Scientist: The target is a DUF458 domain-containing protein from Bacillota: MIFFSPTEGQLSLEELMQTLANYVLEQPEAKYKLIIGTDSQTTAQSTHFVTAIVAHRVGKGGRFFIRHQHQRPMFSLRQKLIHETALSLETITKVQAELLAHDLLFNYDLEVHVDAGHRGATRELIRDLVGLVITSGFTAKVKPDSFAASSVADRFTR

The starting minibinder is: MSEEEREFERLIEEFIRQLRRLGDPDPAREARWLLEVARAAGLTLAEKRRLVALFIEEYRRSR

Colleague: All structures and binding effects here are computed with a model of the interface, not measured.

Scientist: What does A40S, in the binder's second helix, do?

Colleague: It ranks better and becomes the working design. The starting binder cannot be placed reliably on the target, whereas in the mutant S40 rests against target E90 and hydrogen bonds to it. The added hydroxyl, which alanine lacks, plausibly helps fix the helix in place.

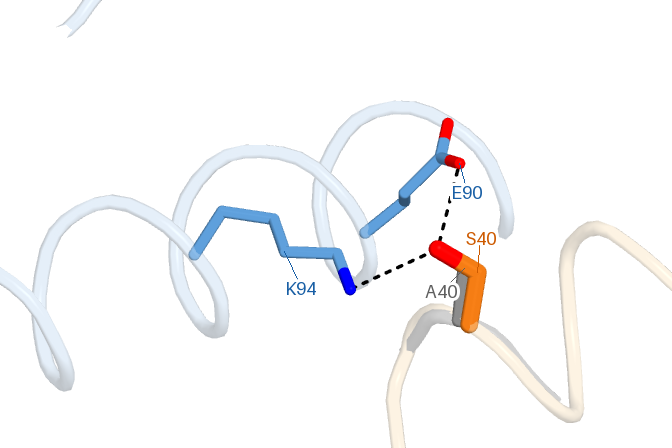
A40S beside target E90 and K94, with the old side chain gray, the new one orange and target residues blue. Dashes in these pictures mark polar contacts in a single prediction; a bond that most other predictions lack is treated as absent in the text.

Scientist: And A41E, next door?

Colleague: That mutant ranks far worse. Binder A41 nestles against target L89 and E90, with a backbone hydrogen bond to T93. With glutamate, the model finds no dependable binding arrangement. A longer, negative side chain probably fits badly so close to the acidic E90.

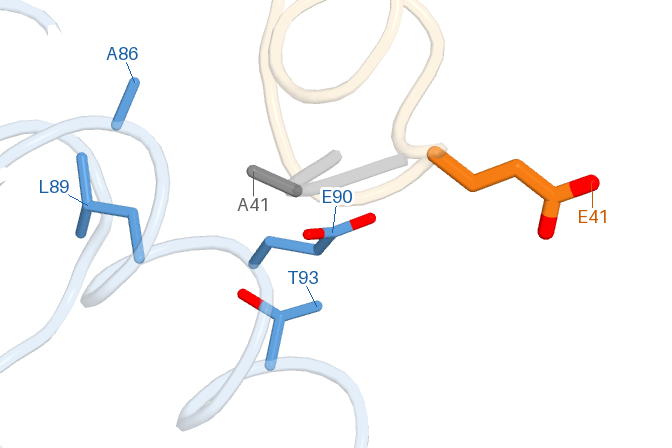
A41E overlaid on the earlier pose, with target A86, L89, E90 and T93.

Scientist: What about putting the glutamate at position 40, as S40E?

Colleague: The modelled interface deteriorates, so serine stays. E40 still touches target E90 and adds a salt bridge to target K94, while binder R50 gains one to target D128. But the hydrogen bond to E90 is gone, and setting two acids side by side may cost more than the new bridges return.

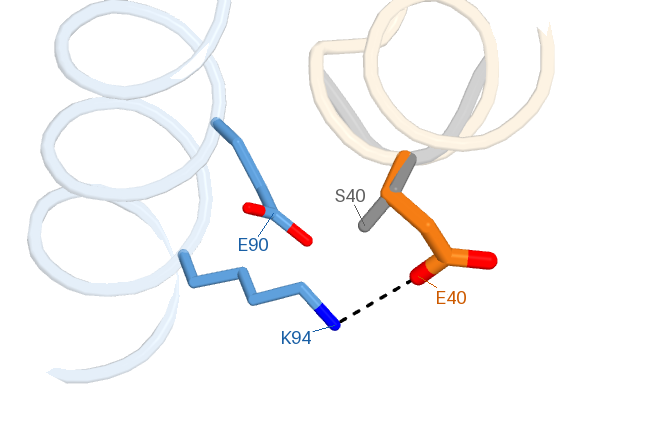
S40E with target E90 and K94.

Scientist: How does L51A fare, in the third helix?

Colleague: It is a much poorer predicted binder. Binder L51 lies against target I82, and shortening it leaves the binder's position uncertain. Alanine likely cannot reach far enough to cover that hydrophobic surface.

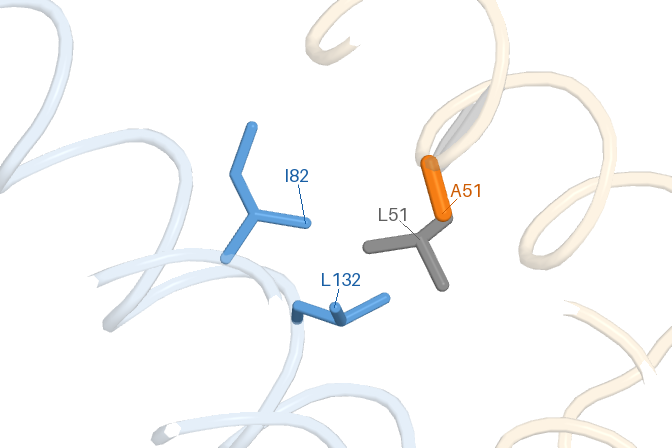
L51A with target I82 and L132.

Scientist: And E47Q, on the same helix?

Colleague: The modelled interface improves, and Q47 joins S40 in the working design. Like the glutamate, glutamine touches target L132 and hydrogen bonds to T135. What is new is a salt bridge from binder R50 to target D128. Removing a nearby negative charge may free the arginine to pair with the target, while the amide preserves the local contacts.

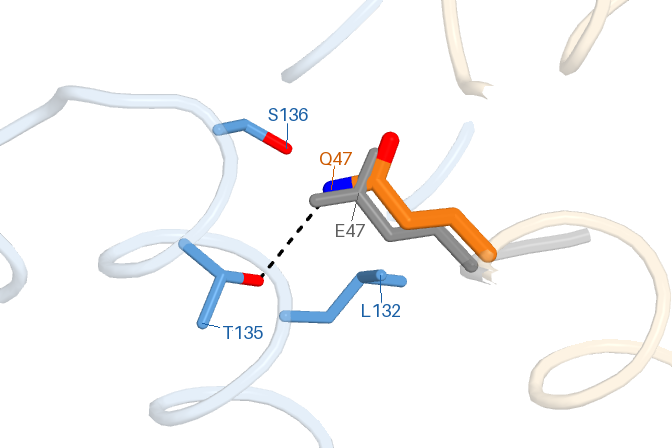
E47Q with target L132, T135 and S136.

Scientist: What happens when that arginine becomes serine, R50S?

Colleague: It is expected to hurt a great deal. Serine has neither the charge nor the reach to replace the salt bridge to target D128, and the complex is no longer predicted with confidence. That suggests the pairing helps hold the third helix.

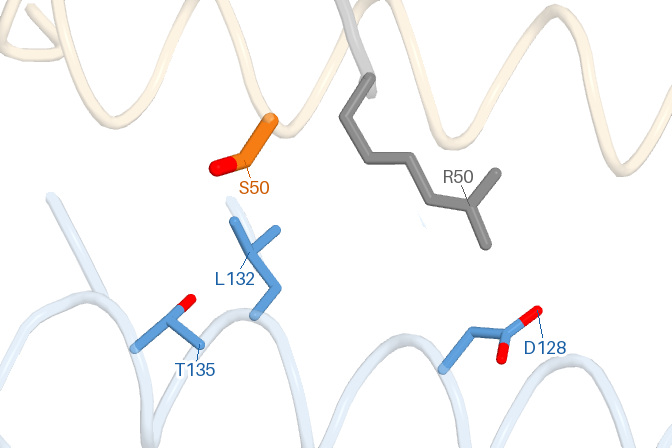
R50S with target D128, L132 and T135.

Scientist: Back in the second helix, what does A41M give?

Colleague: A far inferior design by the score. Alanine's fit against target L89, E90 and T93 gives way to an unreliable placement. Methionine is uncharged, so repulsion cannot be the whole problem at this position. Bulk probably matters too.

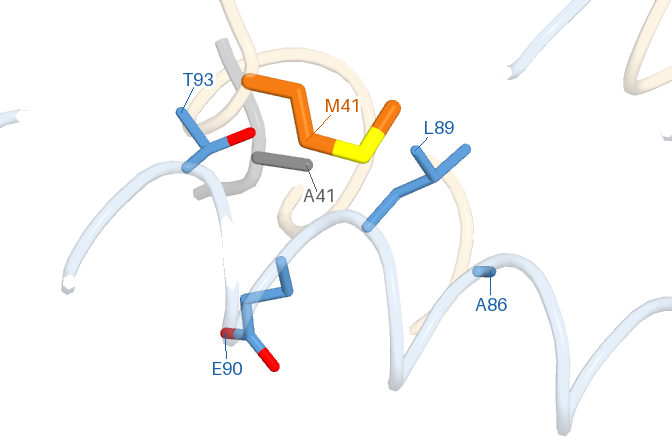
A41M with target A86, L89, E90 and T93.

Scientist: And going smaller, with A41G?

Colleague: This also ranks far worse, with no convincing complex. Glycine could in principle keep the backbone hydrogen bond to target T93, but it has no methyl group to set against L89 and E90, and it tends to loosen helices. Either effect could contribute.

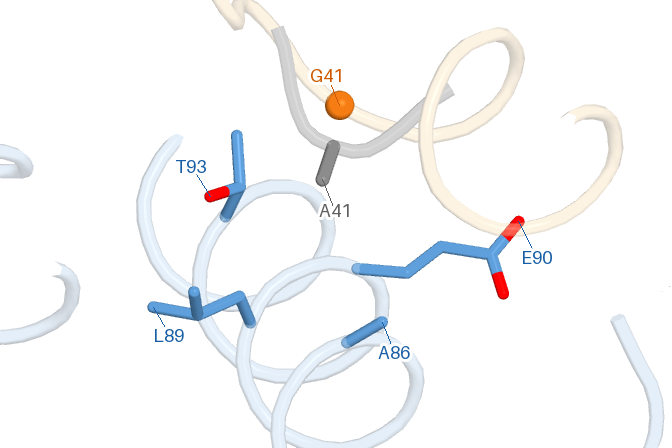
A41G overlaid on the earlier pose, with target A86, L89, E90 and T93.

Scientist: What does L51A do now that the binder carries Q47?

Colleague: Again the modelled interface deteriorates sharply. Without the leucine that meets target I82, the binder has no settled position. The benefit of Q47 apparently cannot make up for that missing hydrophobic contact.

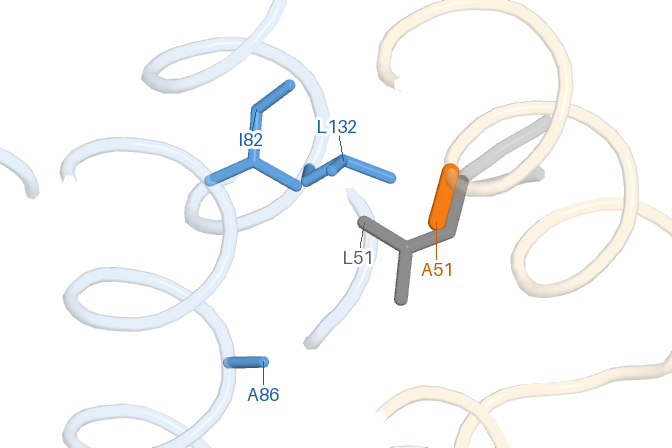
L51A with target I82, A86 and L132.

Scientist: How about E30L, in the second helix?

Colleague: It makes a much poorer predicted binder. Binder E30 lies along target R72, forms a salt bridge with it and hydrogen bonds to target H83. Leucine can make neither polar interaction, which may be why the model loses confidence in the docking.

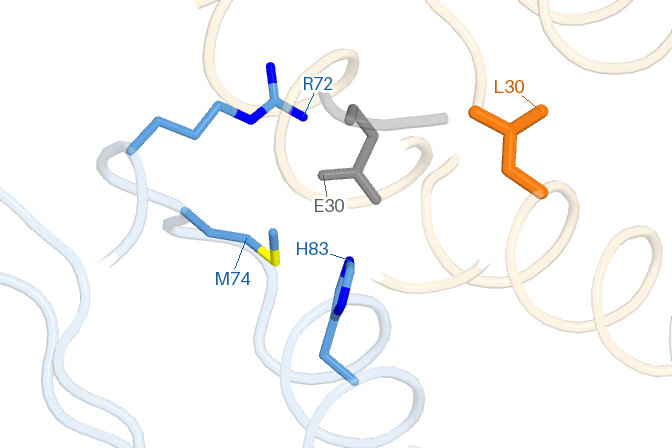
E30L overlaid on the earlier pose, with target R72, M74 and H83.

Scientist: And L43R, in the loop between the second and third helices?

Colleague: By the score it is far inferior, and no reliable arrangement emerges. Binder L43 only grazes target L89 and S136, so its contacts hardly explain so large a drop. Perhaps a long, charged side chain is hard to accommodate there, or the leucine supports the binder's own fold.

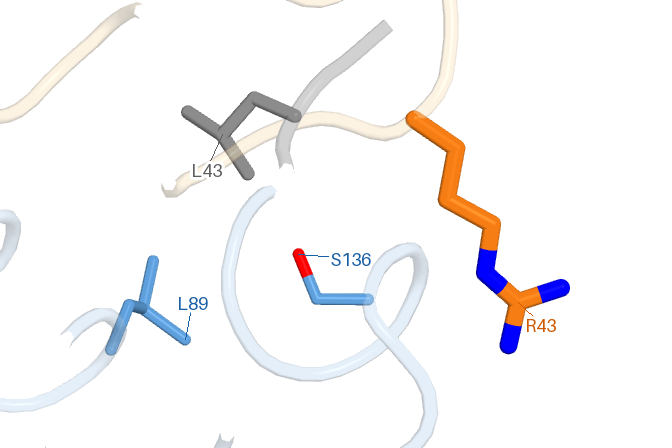
L43R overlaid on the earlier pose, with target L89 and S136.

Scientist: What about an aromatic substitution, A41Y?

Colleague: It ranks far below the working design, with the binding mode unresolved. The ring is probably too large for the spot alanine occupies beside target L89, E90 and T93. Together with glutamate, methionine and glycine, it points to a space suited to one methyl group.

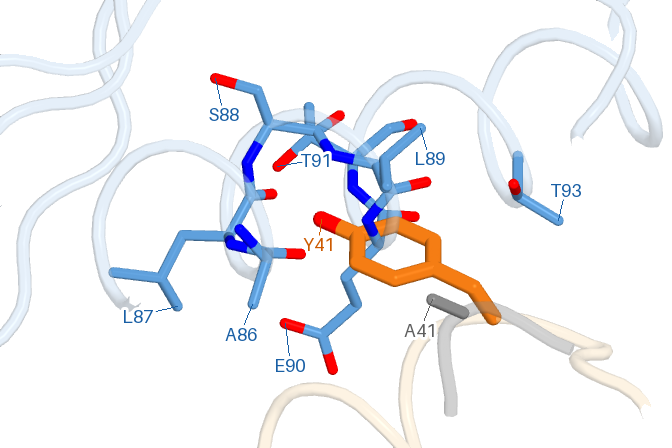
A41Y overlaid on the earlier pose, with target residues including A86, L89, E90 and T93.

Scientist: How does F55M, in the third helix, compare?

Colleague: It ranks worse. Binder F55 packs against target Q79, I82 and H83, whereas methionine merely brushes R78, and the binder shifts. Its E30 trades target R72 and H83 for a salt bridge to R78, and its W33 leaves target F49 and picks up Q79 and I82. The phenyl ring seems to help set the binder's position.

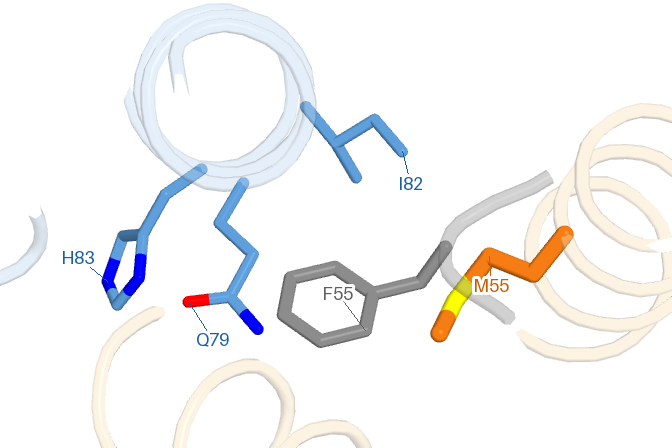
F55M with target Q79, I82 and H83.

Scientist: And a charge reversal one turn along, E58K?

Colleague: That is expected to hurt badly. Binder E58 sits against target R78 in a salt bridge. Lysine would put two positive charges together, a likely reason the mutant cannot be docked with any certainty.

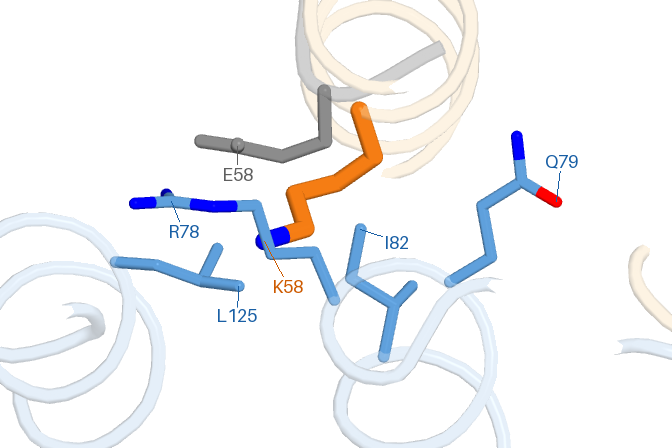
E58K overlaid on the earlier pose, with target R78, Q79, I82 and L125.

Scientist: What does V37M do, in the second helix?

Colleague: The modelled interface deteriorates greatly. Valine contacts target A86, L87 and E90, and methionine keeps only the first two. Target E90 also loses its hydrogen bond from binder S40 and its packing with binder A41, while binder R61 loses a salt bridge to target E124. The longer side chain may wedge the helices apart.

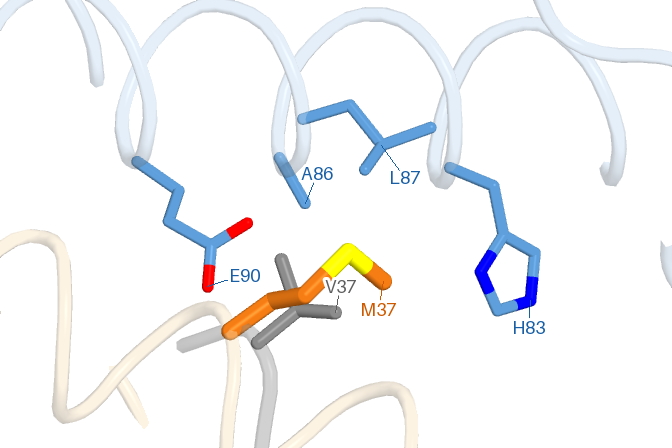
V37M with target H83, A86, L87 and E90.

Scientist: And L54S, in the third helix?

Colleague: Predicted binding is much poorer. Binder L54 leans on target D128, and with serine the model offers no trustworthy placement. A small polar group probably leaves a gap over this largely hydrophobic stretch of the target.

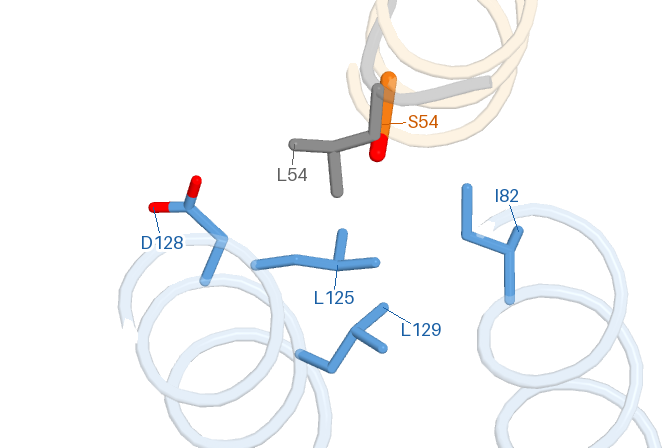
L54S overlaid on the earlier pose, with target I82, L125, D128 and L129.

Scientist: Returning to binder position 37, what about V37N?

Colleague: It is far inferior by the score. Of valine's three target partners, asparagine loses A86 and only skims L87 and E90. Its amide may take up similar room without packing well or finding a hydrogen bond in return.

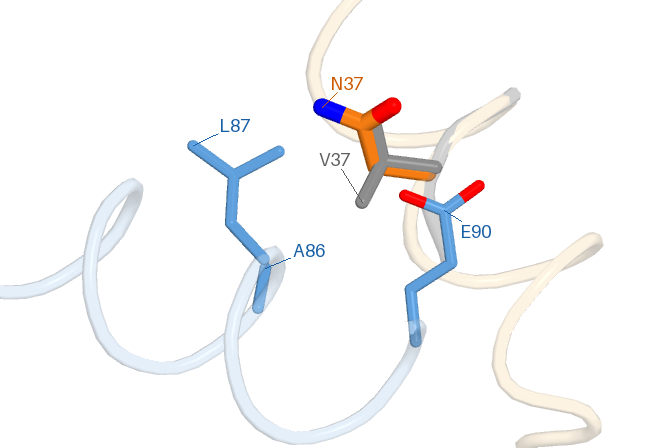
V37N with target A86, L87 and E90.

Scientist: And V37S?

Colleague: It ranks far better, and S37 enters the working design. Serine makes only light contact with target A86, L87 and E90, where valine packed closely. Elsewhere, binder R29 gains a hydrogen bond to target Q71, binder E30 settles against target H83, and binder L51 moves from target I82 to L132, though binder R61 loses its bridge to target E124. A smaller residue may let the helix seat differently, as methionine and asparagine would not. The local contacts alone do not explain the gain.

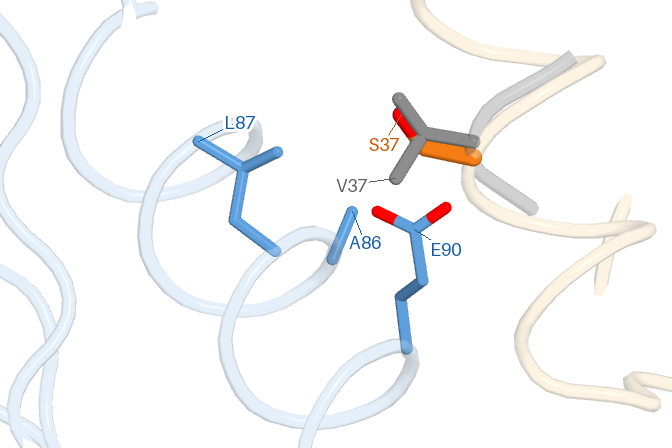
V37S with target A86, L87 and E90.

Scientist: What does F55I do on that background?

Colleague: It is a far poorer predicted binder. Here F55 touches target M74, Q79, I82 and H83, with a backbone hydrogen bond to Q79. Isoleucine retains only the packing with Q79 and I82, and binder L34 loses touch with I82. As with methionine, a hydrophobic side chain seems insufficient without the ring's breadth.

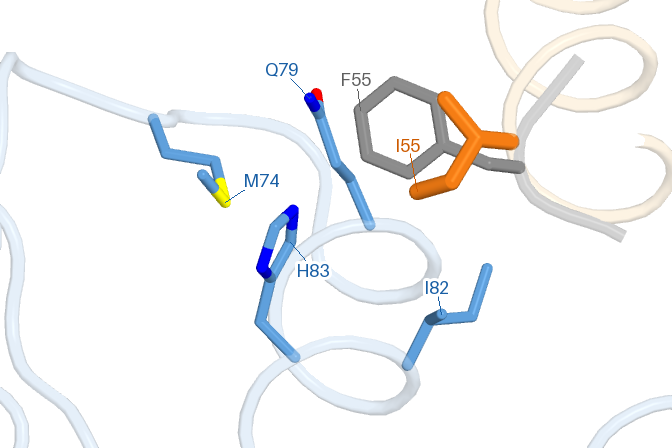
F55I with target M74, Q79, I82 and H83.

Scientist: Which design is best overall?

Colleague: The one combining V37S, A40S and E47Q, which ranks far better than the start and has a confidently predicted interface: MSEEEREFERLIEEFIRQLRRLGDPDPAREARWLLESARSAGLTLAQKRRLVALFIEEYRRSR

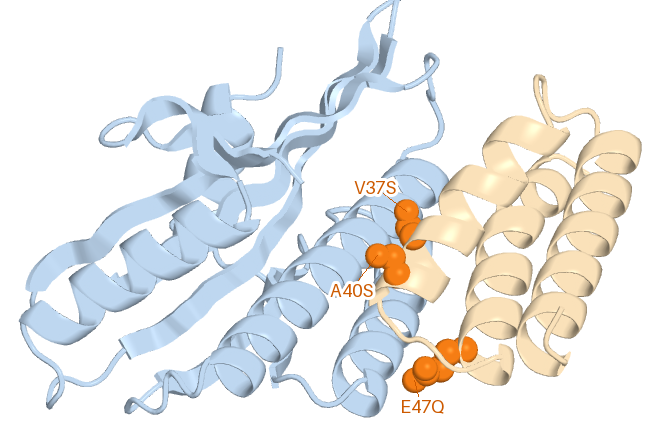
The final complex, with the target pale blue, the binder pale orange and the side chains from V37S, A40S and E47Q as orange spheres.

Scientist: So what does this target want from a binder?

Colleague: The predictions favor two contacting helices with a hydrophobic center. Binder F55 supplies a broad ring over target M74, Q79, I82 and H83. Leucines suit binder positions 51, against target L132, and 54, against target I82, L125 and D128, and the loop's L43 also meets L132. Binder W33 and L34 add packing around target H83, though no substitution tests them.

Around that center, the model prefers matched charges: binder E30 with target R72, binder R50 with target D128, and binder E58 with target R78. Neutral hydrogen bonders rank above glutamate at two binder positions, with S40 facing target E90 and Q47 facing target T135. Along the target helix from A86 to T93, small residues are favored, specifically serine at binder position 37 and alanine at 41.

The predictions argue against larger side chains at those two positions, glycine at 41, arginine at 43, shortening the third helix's interface leucines, exchanging the F55 ring for an aliphatic chain, and removing or reversing the paired charges.